# Shaping a nanobody against a tail assembly protein

The target, a tail assembly protein or one domain of it: MNTFTVNGKEYKAKAFDFNLVCDLEDMGISLEQAGKKPMSMVRAYFGLCAEKGIKFAGKEMEAHIIGGGTFDDIMSAISDEMEKSDFFRSLKKKAETEDAENQTEAK

The starting nanobody: DVQLQESGGGLVQAGGSLRLSCAASGSIDDFLLMGWWRQAPGKEREFVARIDMFGGTKLADSVKGRFTISIDSAENTLALQMNRLKPEDTAVYYCFARSASAYWGQGTQVTVSS

Computed backbone of the complex, before any changes:
């Protein structure tokens, strides 16, 4: 079970499935450019995991950092969930172009 | 669309050092994570190091204390400083970057001789 800690509380990391991706998009997060707005990405993902709004998520993340916490735990959880996502893996295969295979594969 | 290009590989004697670099065709700041994996002949690809957009790092136990991962935003590059190299570090090293998609470089050979 993949978990992370914010402000002394443990949360279950949400899988990167179709619904989570849509929820993040509805919250204004572009996963293709999530590195451009890293605080917003973390706030949105945490809020979804905690099943709370962004006001709650922002306050808890702030208290976590002020209290000496870091982003390491939540970023590790995000990395792990993205890596094991069957949804992301399937999208990669569907993005394959039409068969452009070299007709001479072997001698 | 994003292309990653590794450089800095080569032949080095055990105990030596190498610095690998990875240049990205797009802004490196777009990625949530970047890192390095390696693959020795006849073995499975294995994790080496990663860095996130907050500067947090994780390294494999086999390289802790010897390797350092860093991002140079001004140069738009990811780097891996490899010190105290051992023959067991011989492998092709791949740059890795993640947004929604995963992007891989073509690899650079590192060979550590006795």
């Amino acid at each position: 079970m993949n978990t992370f800690t914010v402000n002394g509380k443990e949360y279950k990391a949400k899988a990167f499935d179709f619904n989570l991706v849509c929820d993040l998009e509805d919250m204004g997060i572009s996963l293709e450019q999530a590195g451009k707005k890293p605080m917003s990405m973390v706030r949105a993902y945490f809020g979804l995991c905690a099943e709370k709004g962004i006001k709650f998520a922002g306050k808890e993340m702030e208290a976590h950092i002020i209290g000496g916490g870091t982003f390491d735990d939540i970023m590790s959880a995000i990395s792990d969930e993205m890596e094991k996502s069957d949804f992301f893996r399937s999208l990669k295969k569907k993005a394959e172009t039409e068969d452009a295979e070299n007709q001479t594969e072997a001698k | 669309d994003v292309q990653l290009q590794e450089s800095g590989g080569g032949l080095v004697q055990a105990g030596g050092s190498l610095r690998l670099s990875c240049a990205a065709s797009g802004s490196i700041d777009d990625f949530l994570l970047m890192g390095w994996w390696r693959q020795a002949p006849g073995k499975e690809r294995e994790f080496v190091a990663r860095i996130d957009m907050f500067g947090g790092t994780k390294l494999a136990d086999s390289v802790k204390g010897r390797f350092t991962i860093s991002i140079d935003s001004a140069e738009n590059t990811l780097a891996l400083q490899m010190n105290r190299l051992k023959p067991e570090d011989t492998a092709v090293y791949y740059c890795f970057a993640r947004s929604a998609s995963a992007y891989w470089g073509q690899g650079t050979q590192v060979t550590v001789s006795s």

The site is mostly helical. The target offers a greasy patch around Pro38, Phe71 and Met75, a stretch from Leu31 to Lys36 with accessible backbone, and acidic residues near Ser79. All structures and binding effects here are computed predictions, not lab measurements.

Numbering is sequential along each chain, rather than by an antibody scheme. Every swap is in the binder, and each variant is compared with the parent, the best design so far.

1. Q: Is this binder improved by D30N? A: It appears so, and the variant becomes the parent. In CDR1, Asp30 forms a salt bridge with target Lys36. Asn30 gives that up but adds a backbone hydrogen bond to target Ala34 beside the one to Gly35, while binder Arg98 pairs with target Glu83. Closer backbone pairing may outweigh the lost charge.

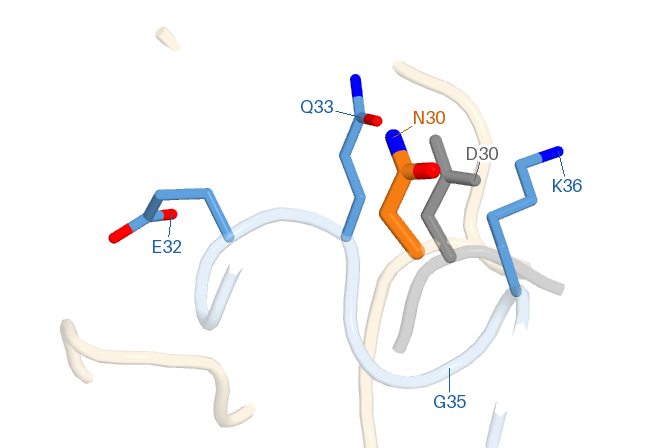
D30N near target Gln33, Gly35 and Lys36, with the old side chain gray, the new one orange and target residues blue. The close-ups each come from a single predicted structure, whose polar contacts are dashed; the discussion ignores those that don't recur across predictions.

2. Q: Could you tell me whether F54D+R98N loses or gains affinity? A: It loses a great deal of predicted affinity. Phe54 in CDR2 fills the target's greasy patch, and Arg98 in CDR3 touches target Met82 and Glu83. The variant has no dependable pose. Burying a charge is probably costly, though either swap could be responsible.

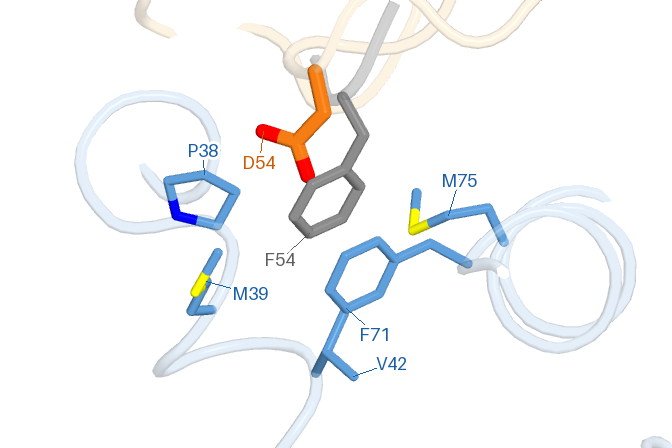
F54D on the parent's pose, by target Pro38, Phe71 and Met75.

3. Q: What does R50G+A102V do to binding? A: It sharply weakens predicted binding, leaving the placement uncertain. Glycine removes CDR2 Arg50's hydrogen bond to target Ser76 and its packing on Ser79. CDR3's Ala102 only grazes target Lys92, so the arginine is the likelier loss.

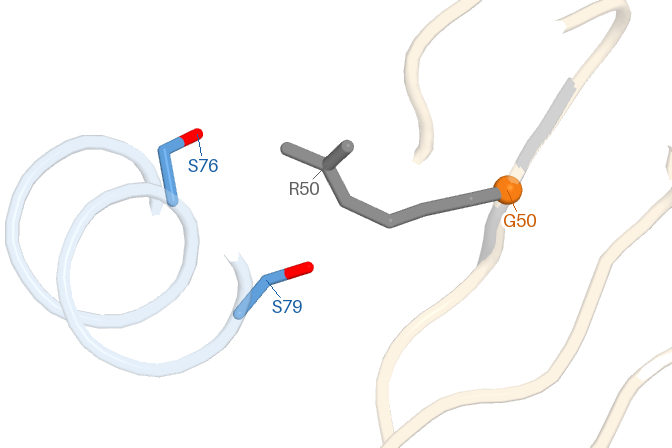
R50G on the parent's pose, by target Ser76 and Ser79.

4. Q: How does binding shift, if at all, with F31L+R98F? A: It shifts downward in the model. Either residue at CDR1 position 31 just brushes target Gly35. Phe98 trades the salt bridge to target Glu83 for packing that reaches Phe88. The binder moves, and CDR1 loses backbone bonds to target Ala34 and Lys36, which may explain the drop.

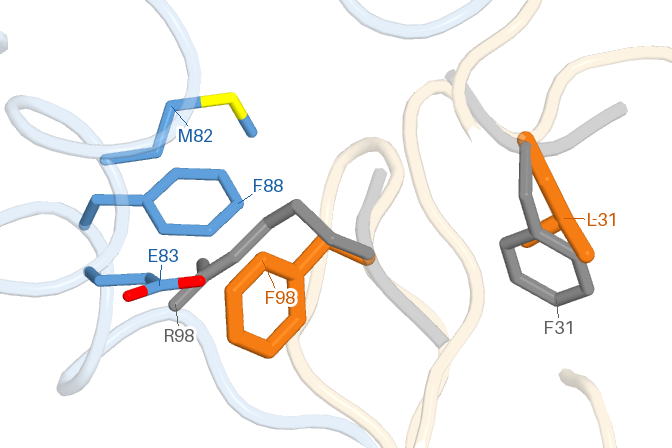
F31L+R98F by target Met82, Glu83 and Phe88, with the parent laid onto the new pose.

5. Q: Would you expect F31Y+F54I to help the binder engage? A: No, it should hinder engagement. Tyr31 stays peripheral. Ile54 keeps most of the greasy patch but misses target Val42, and binder Leu32 loses target Met41. Isoleucine may fill the space less well than a ring.

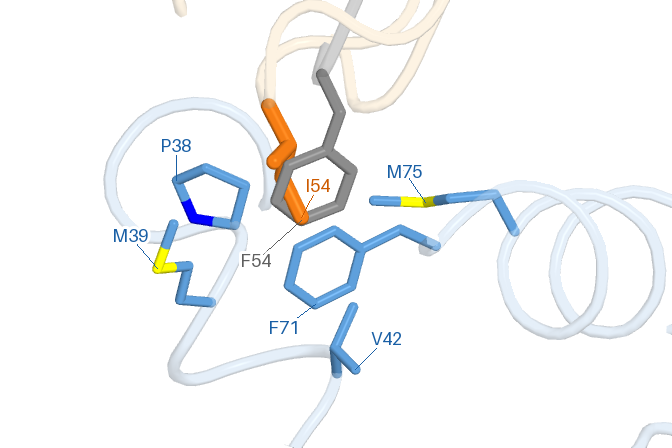
F54I among target Pro38, Met39, Val42, Phe71 and Met75.

6. Q: In your view, does D29Y+R98K make the binder stick better? A: No, predicted binding is much worse, with no convincing pose. CDR1's Asp29 bonds to target Lys36 through its backbone, which tyrosine could also do, and Lys98 keeps arginine's charge. The contacts leave this drop unexplained.

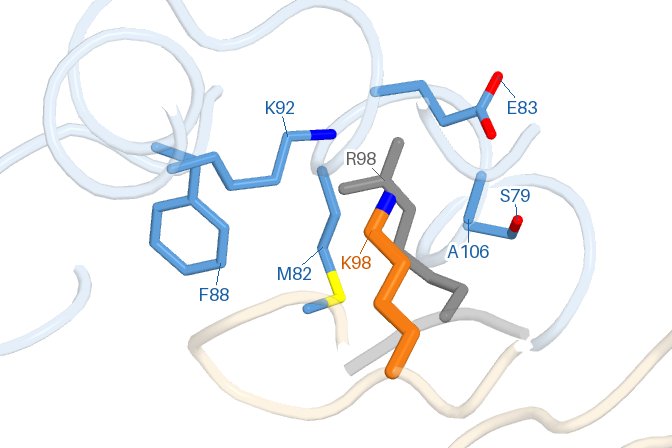
R98K near target Met82, Glu83 and Phe88.

7. Q: Is the binder improved by R50W? A: It appears not; predicted binding worsens greatly and no clear pose emerges. A bulky, uncharged ring probably cannot replace Arg50 against the target's polar Ser76 and Ser79, with acidic Asp80 nearby.

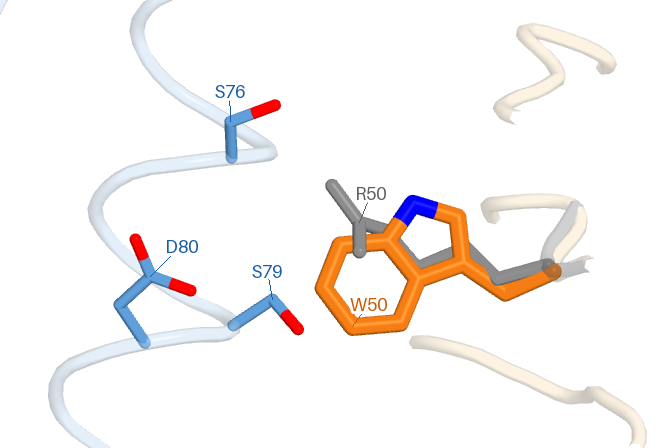
R50W on the parent's pose, by target Ser76, Ser79 and Asp80.

8. Q: Does L32F+F54Y lose or gain affinity? A: It is predicted to lose heavily. CDR1's Leu32 nestles among target Ala34, Met41, Met75 and Met82, near Phe54's patch. The model cannot place the variant reliably. A larger ring at 32 or a buried hydroxyl at 54 might crowd these snug spots.

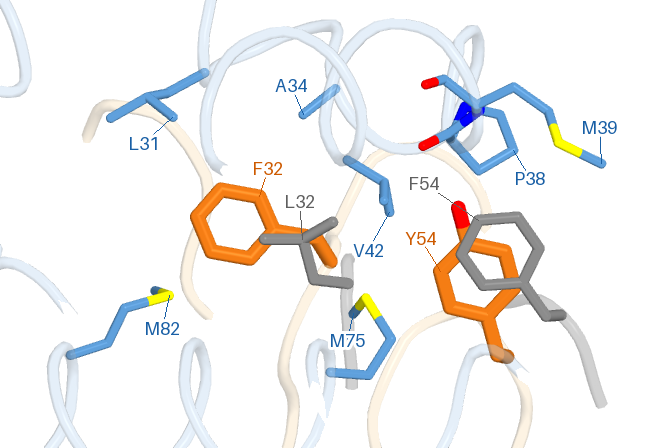
L32F+F54Y near target Ala34, Pro38, Val42, Met75 and Met82.

9. Q: What does G56H do to binding? A: It greatly weakens computed binding, and the pose becomes doubtful. Gly56 hardly reaches target Asp72, so contacts explain little. CDR2 may need glycine's flexibility to turn.

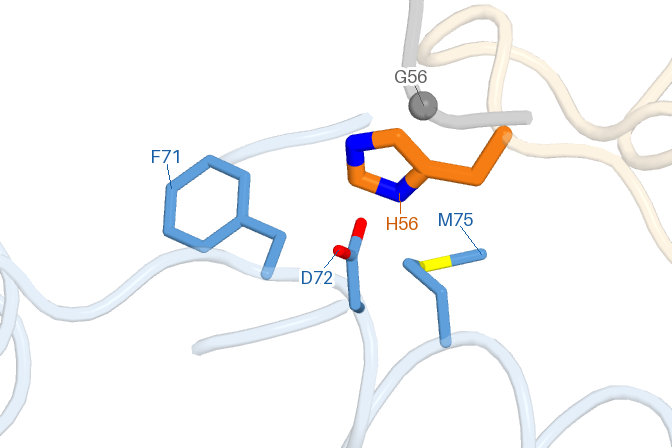
G56H near target Phe71, Asp72 and Met75.

10. Q: Which way, if any, does binding shift with L33K? A: Steeply downward, in the prediction. Leu33 in CDR1 rests on target Ser79, and the lysine variant finds no settled pose. Even with target Asp80 close by, this spot seems to prefer a nonpolar side chain.

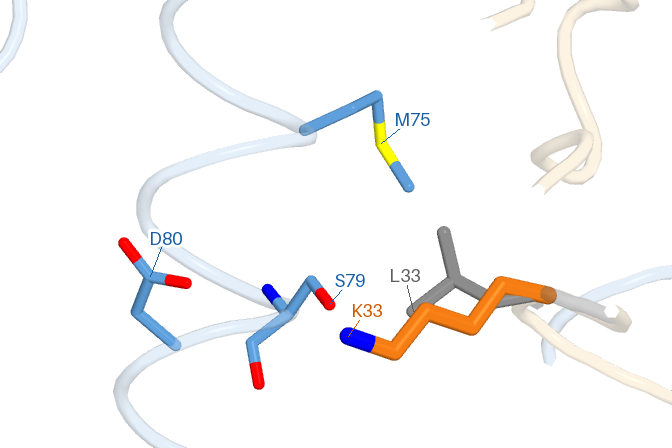
L33K on the parent's pose, by target Met75, Ser79 and Asp80.

11. Q: Would you expect L32V+S101R to help? A: Yes, it should help, and both swaps carry forward. Val32 keeps only target Met82 of leucine's partners, while binder Met53 picks up target Met41. CDR3's Arg101 skims target Leu91, where serine skimmed Glu32 and Lys92, and binder Arg98 loses its salt bridge. These contacts don't account for the gain or single out either swap.

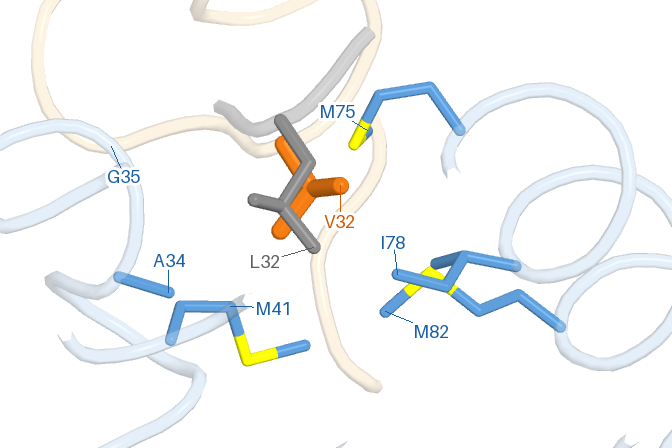
L32V near target Ala34, Met41, Met75 and Met82.

12. Q: Does F31L+S99D make the binder stick better? A: No, it makes modelled binding much worse. Both positions touch the target only lightly, before and after. Asp99 in CDR3 may be repelled by target Glu32, or Phe31 may be needed to brace CDR1.

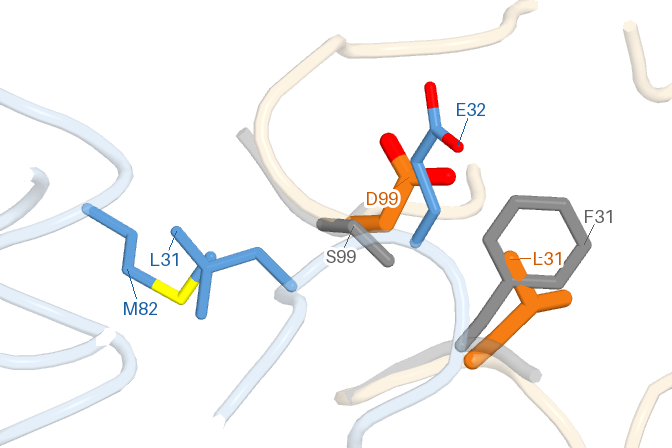
F31L+S99D near target Leu31, Glu32 and Met82.

13. Q: Is the binder improved by R98K+A102L? A: It appears not; predicted binding falls sharply, without a trustworthy pose. Arg98 leans on target Met82, while Ala102 has no lasting contact. Lysine may pack less well, or leucine may disturb CDR3.

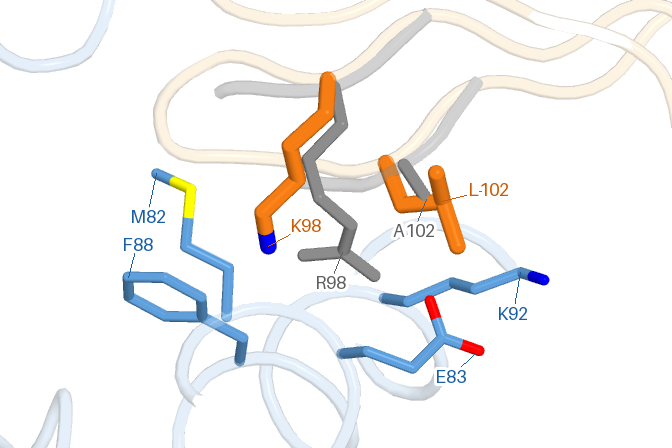
R98K+A102L on the parent's pose, by target Met82, Phe88 and Lys92.

14. Q: Can you tell me whether A100L loses or gains affinity? A: It gains predicted affinity and becomes the parent. In CDR3, Ala100 touches target Leu31 and Phe88. With the pose shifting, Leu100 reaches into a pocket lined by target Val21, Leu24, Ile29, Leu31, Ala34 and Met41, and forms a backbone bond to Leu31. It likely fills hydrophobic space that alanine leaves empty.

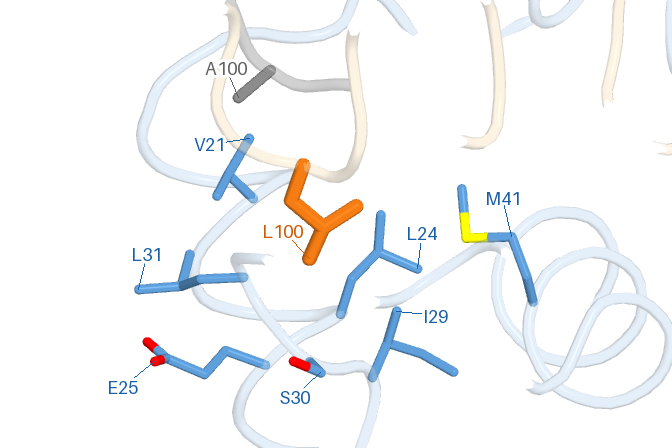
A100L among target Val21, Leu24, Ile29, Leu31 and Met41.

15. Q: What does R50S+R98K do to binding? A: It severely weakens predicted binding, and no firm pose remains. In this parent, Arg50 forms salt bridges with target Asp80 and Glu83, and Arg98 hydrogen-bonds to the backbone of target Met82. Serine cannot replace those bridges, though Lys98 may also contribute.

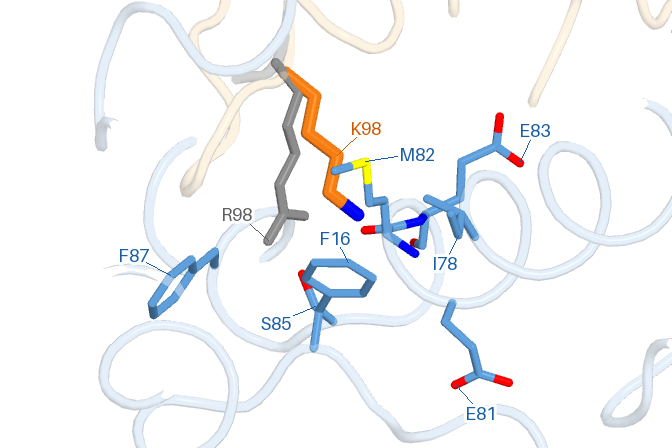
R98K on the parent's pose, by target Glu81, Met82 and Glu83.

16. Q: How does binding shift with S27I+K58R? A: It is predicted to shift downward. In CDR1, Ile27 loses serine's faint touch on target Lys36. In CDR2, Lys58 pairs with target Asp80, whereas Arg58 merely grazes Ser76. The pose moves and CDR1 sheds two backbone bonds, so keeping the charge does not keep the geometry.

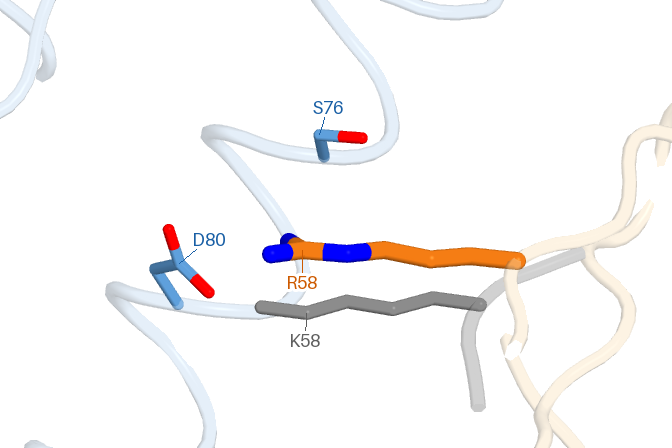
K58R near target Ser76 and Asp80.

17. Q: Would you expect D52N to help engagement? A: No, it should hinder it badly. Both side chains rest on target Met75, but the binder shifts, losing the Lys58 bridge to target Asp80 and Val32's contact with target Ala34. Asp52's charge may help organize CDR2.

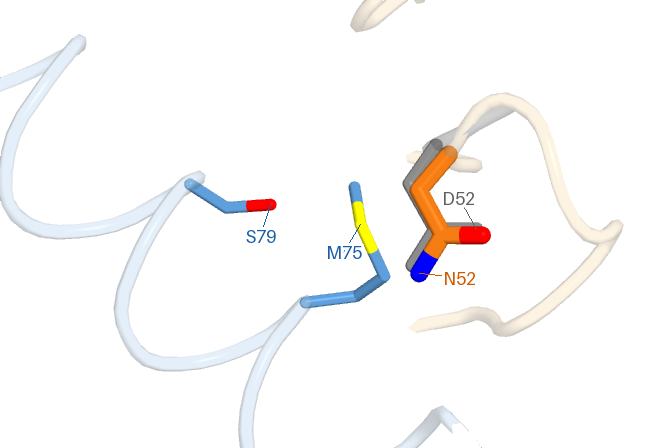
D52N near target Met75 and Ser79.

18. Q: Does S27D+R98F make the binder stick better? A: Yes, it improves predicted binding, and both swaps stay. Asp27 turns a glancing contact with target Lys36 into a salt bridge. Phe98 gives up the hydrogen bond to target Met82 but packs against it and Phe88. R98F also appears in the weaker variant 4, so its partner swap or parent seems to matter; neither swap is tested alone.

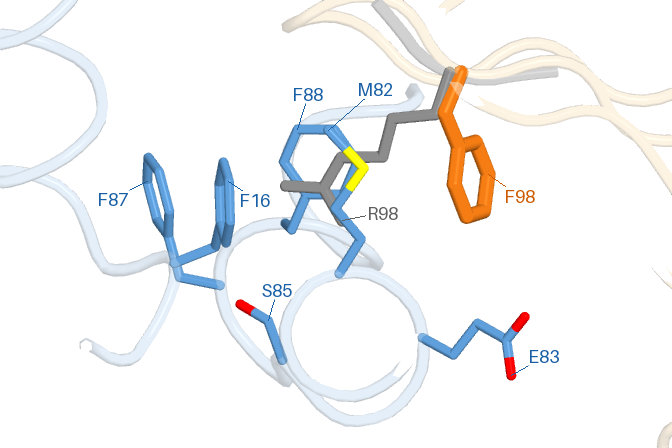
R98F near target Met82, Glu83 and Phe88.

The best design, S27D+D30N+L32V+R98F+A100L+S101R, has a confidently modelled interface and is predicted to bind far better than the start: DVQLQESGGGLVQAGGSLRLSCAASGDIDNFVLMGWWRQAPGKEREFVARIDMFGGTKLADSVKGRFTISIDSAENTLALQMNRLKPEDTAVYYCFAFSLRAYWGQGTQVTVSS

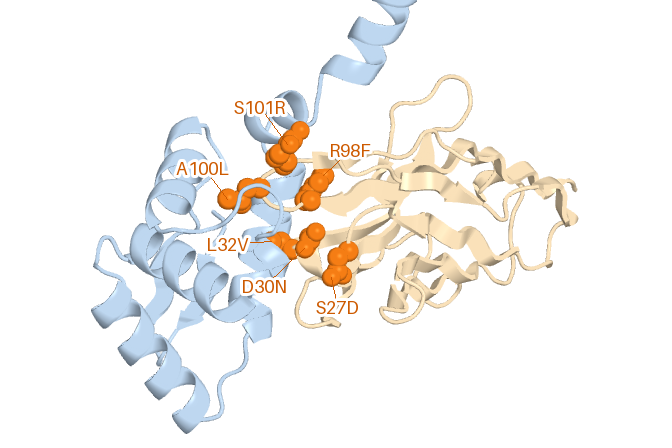
The final complex, with the target pale blue, the binder pale orange and changed side chains as orange spheres.

So what does this target want? The predictions favor hydrophobic anchors: leucine at binder position 100 in the pocket by target Leu24 and Ile29, and phenylalanine at 54 against target Pro38 and Phe71. Nonpolar side chains at binder positions 32, 33 and 98 cover target Ser79, Met82 and Phe88, though Val32 and Phe98 each arrive with a second swap.

Around these anchors, the models favor matched charges. Binder Arg50 and Lys58 face the target's Asp80 and Glu83, binder Asp27 meets target Lys36, and binder Arg101 ends up paired with target Glu32. Asn30 in the binder supports backbone pairing with target Ala34 and Gly35.

The predictions argue against replacing binder Arg50, Asp52 or Gly56, or putting lysine at 33. Changes to binder Phe31 or Phe54, lysine at 98 and aspartate at 99 also look risky, although all appear only in paired swaps.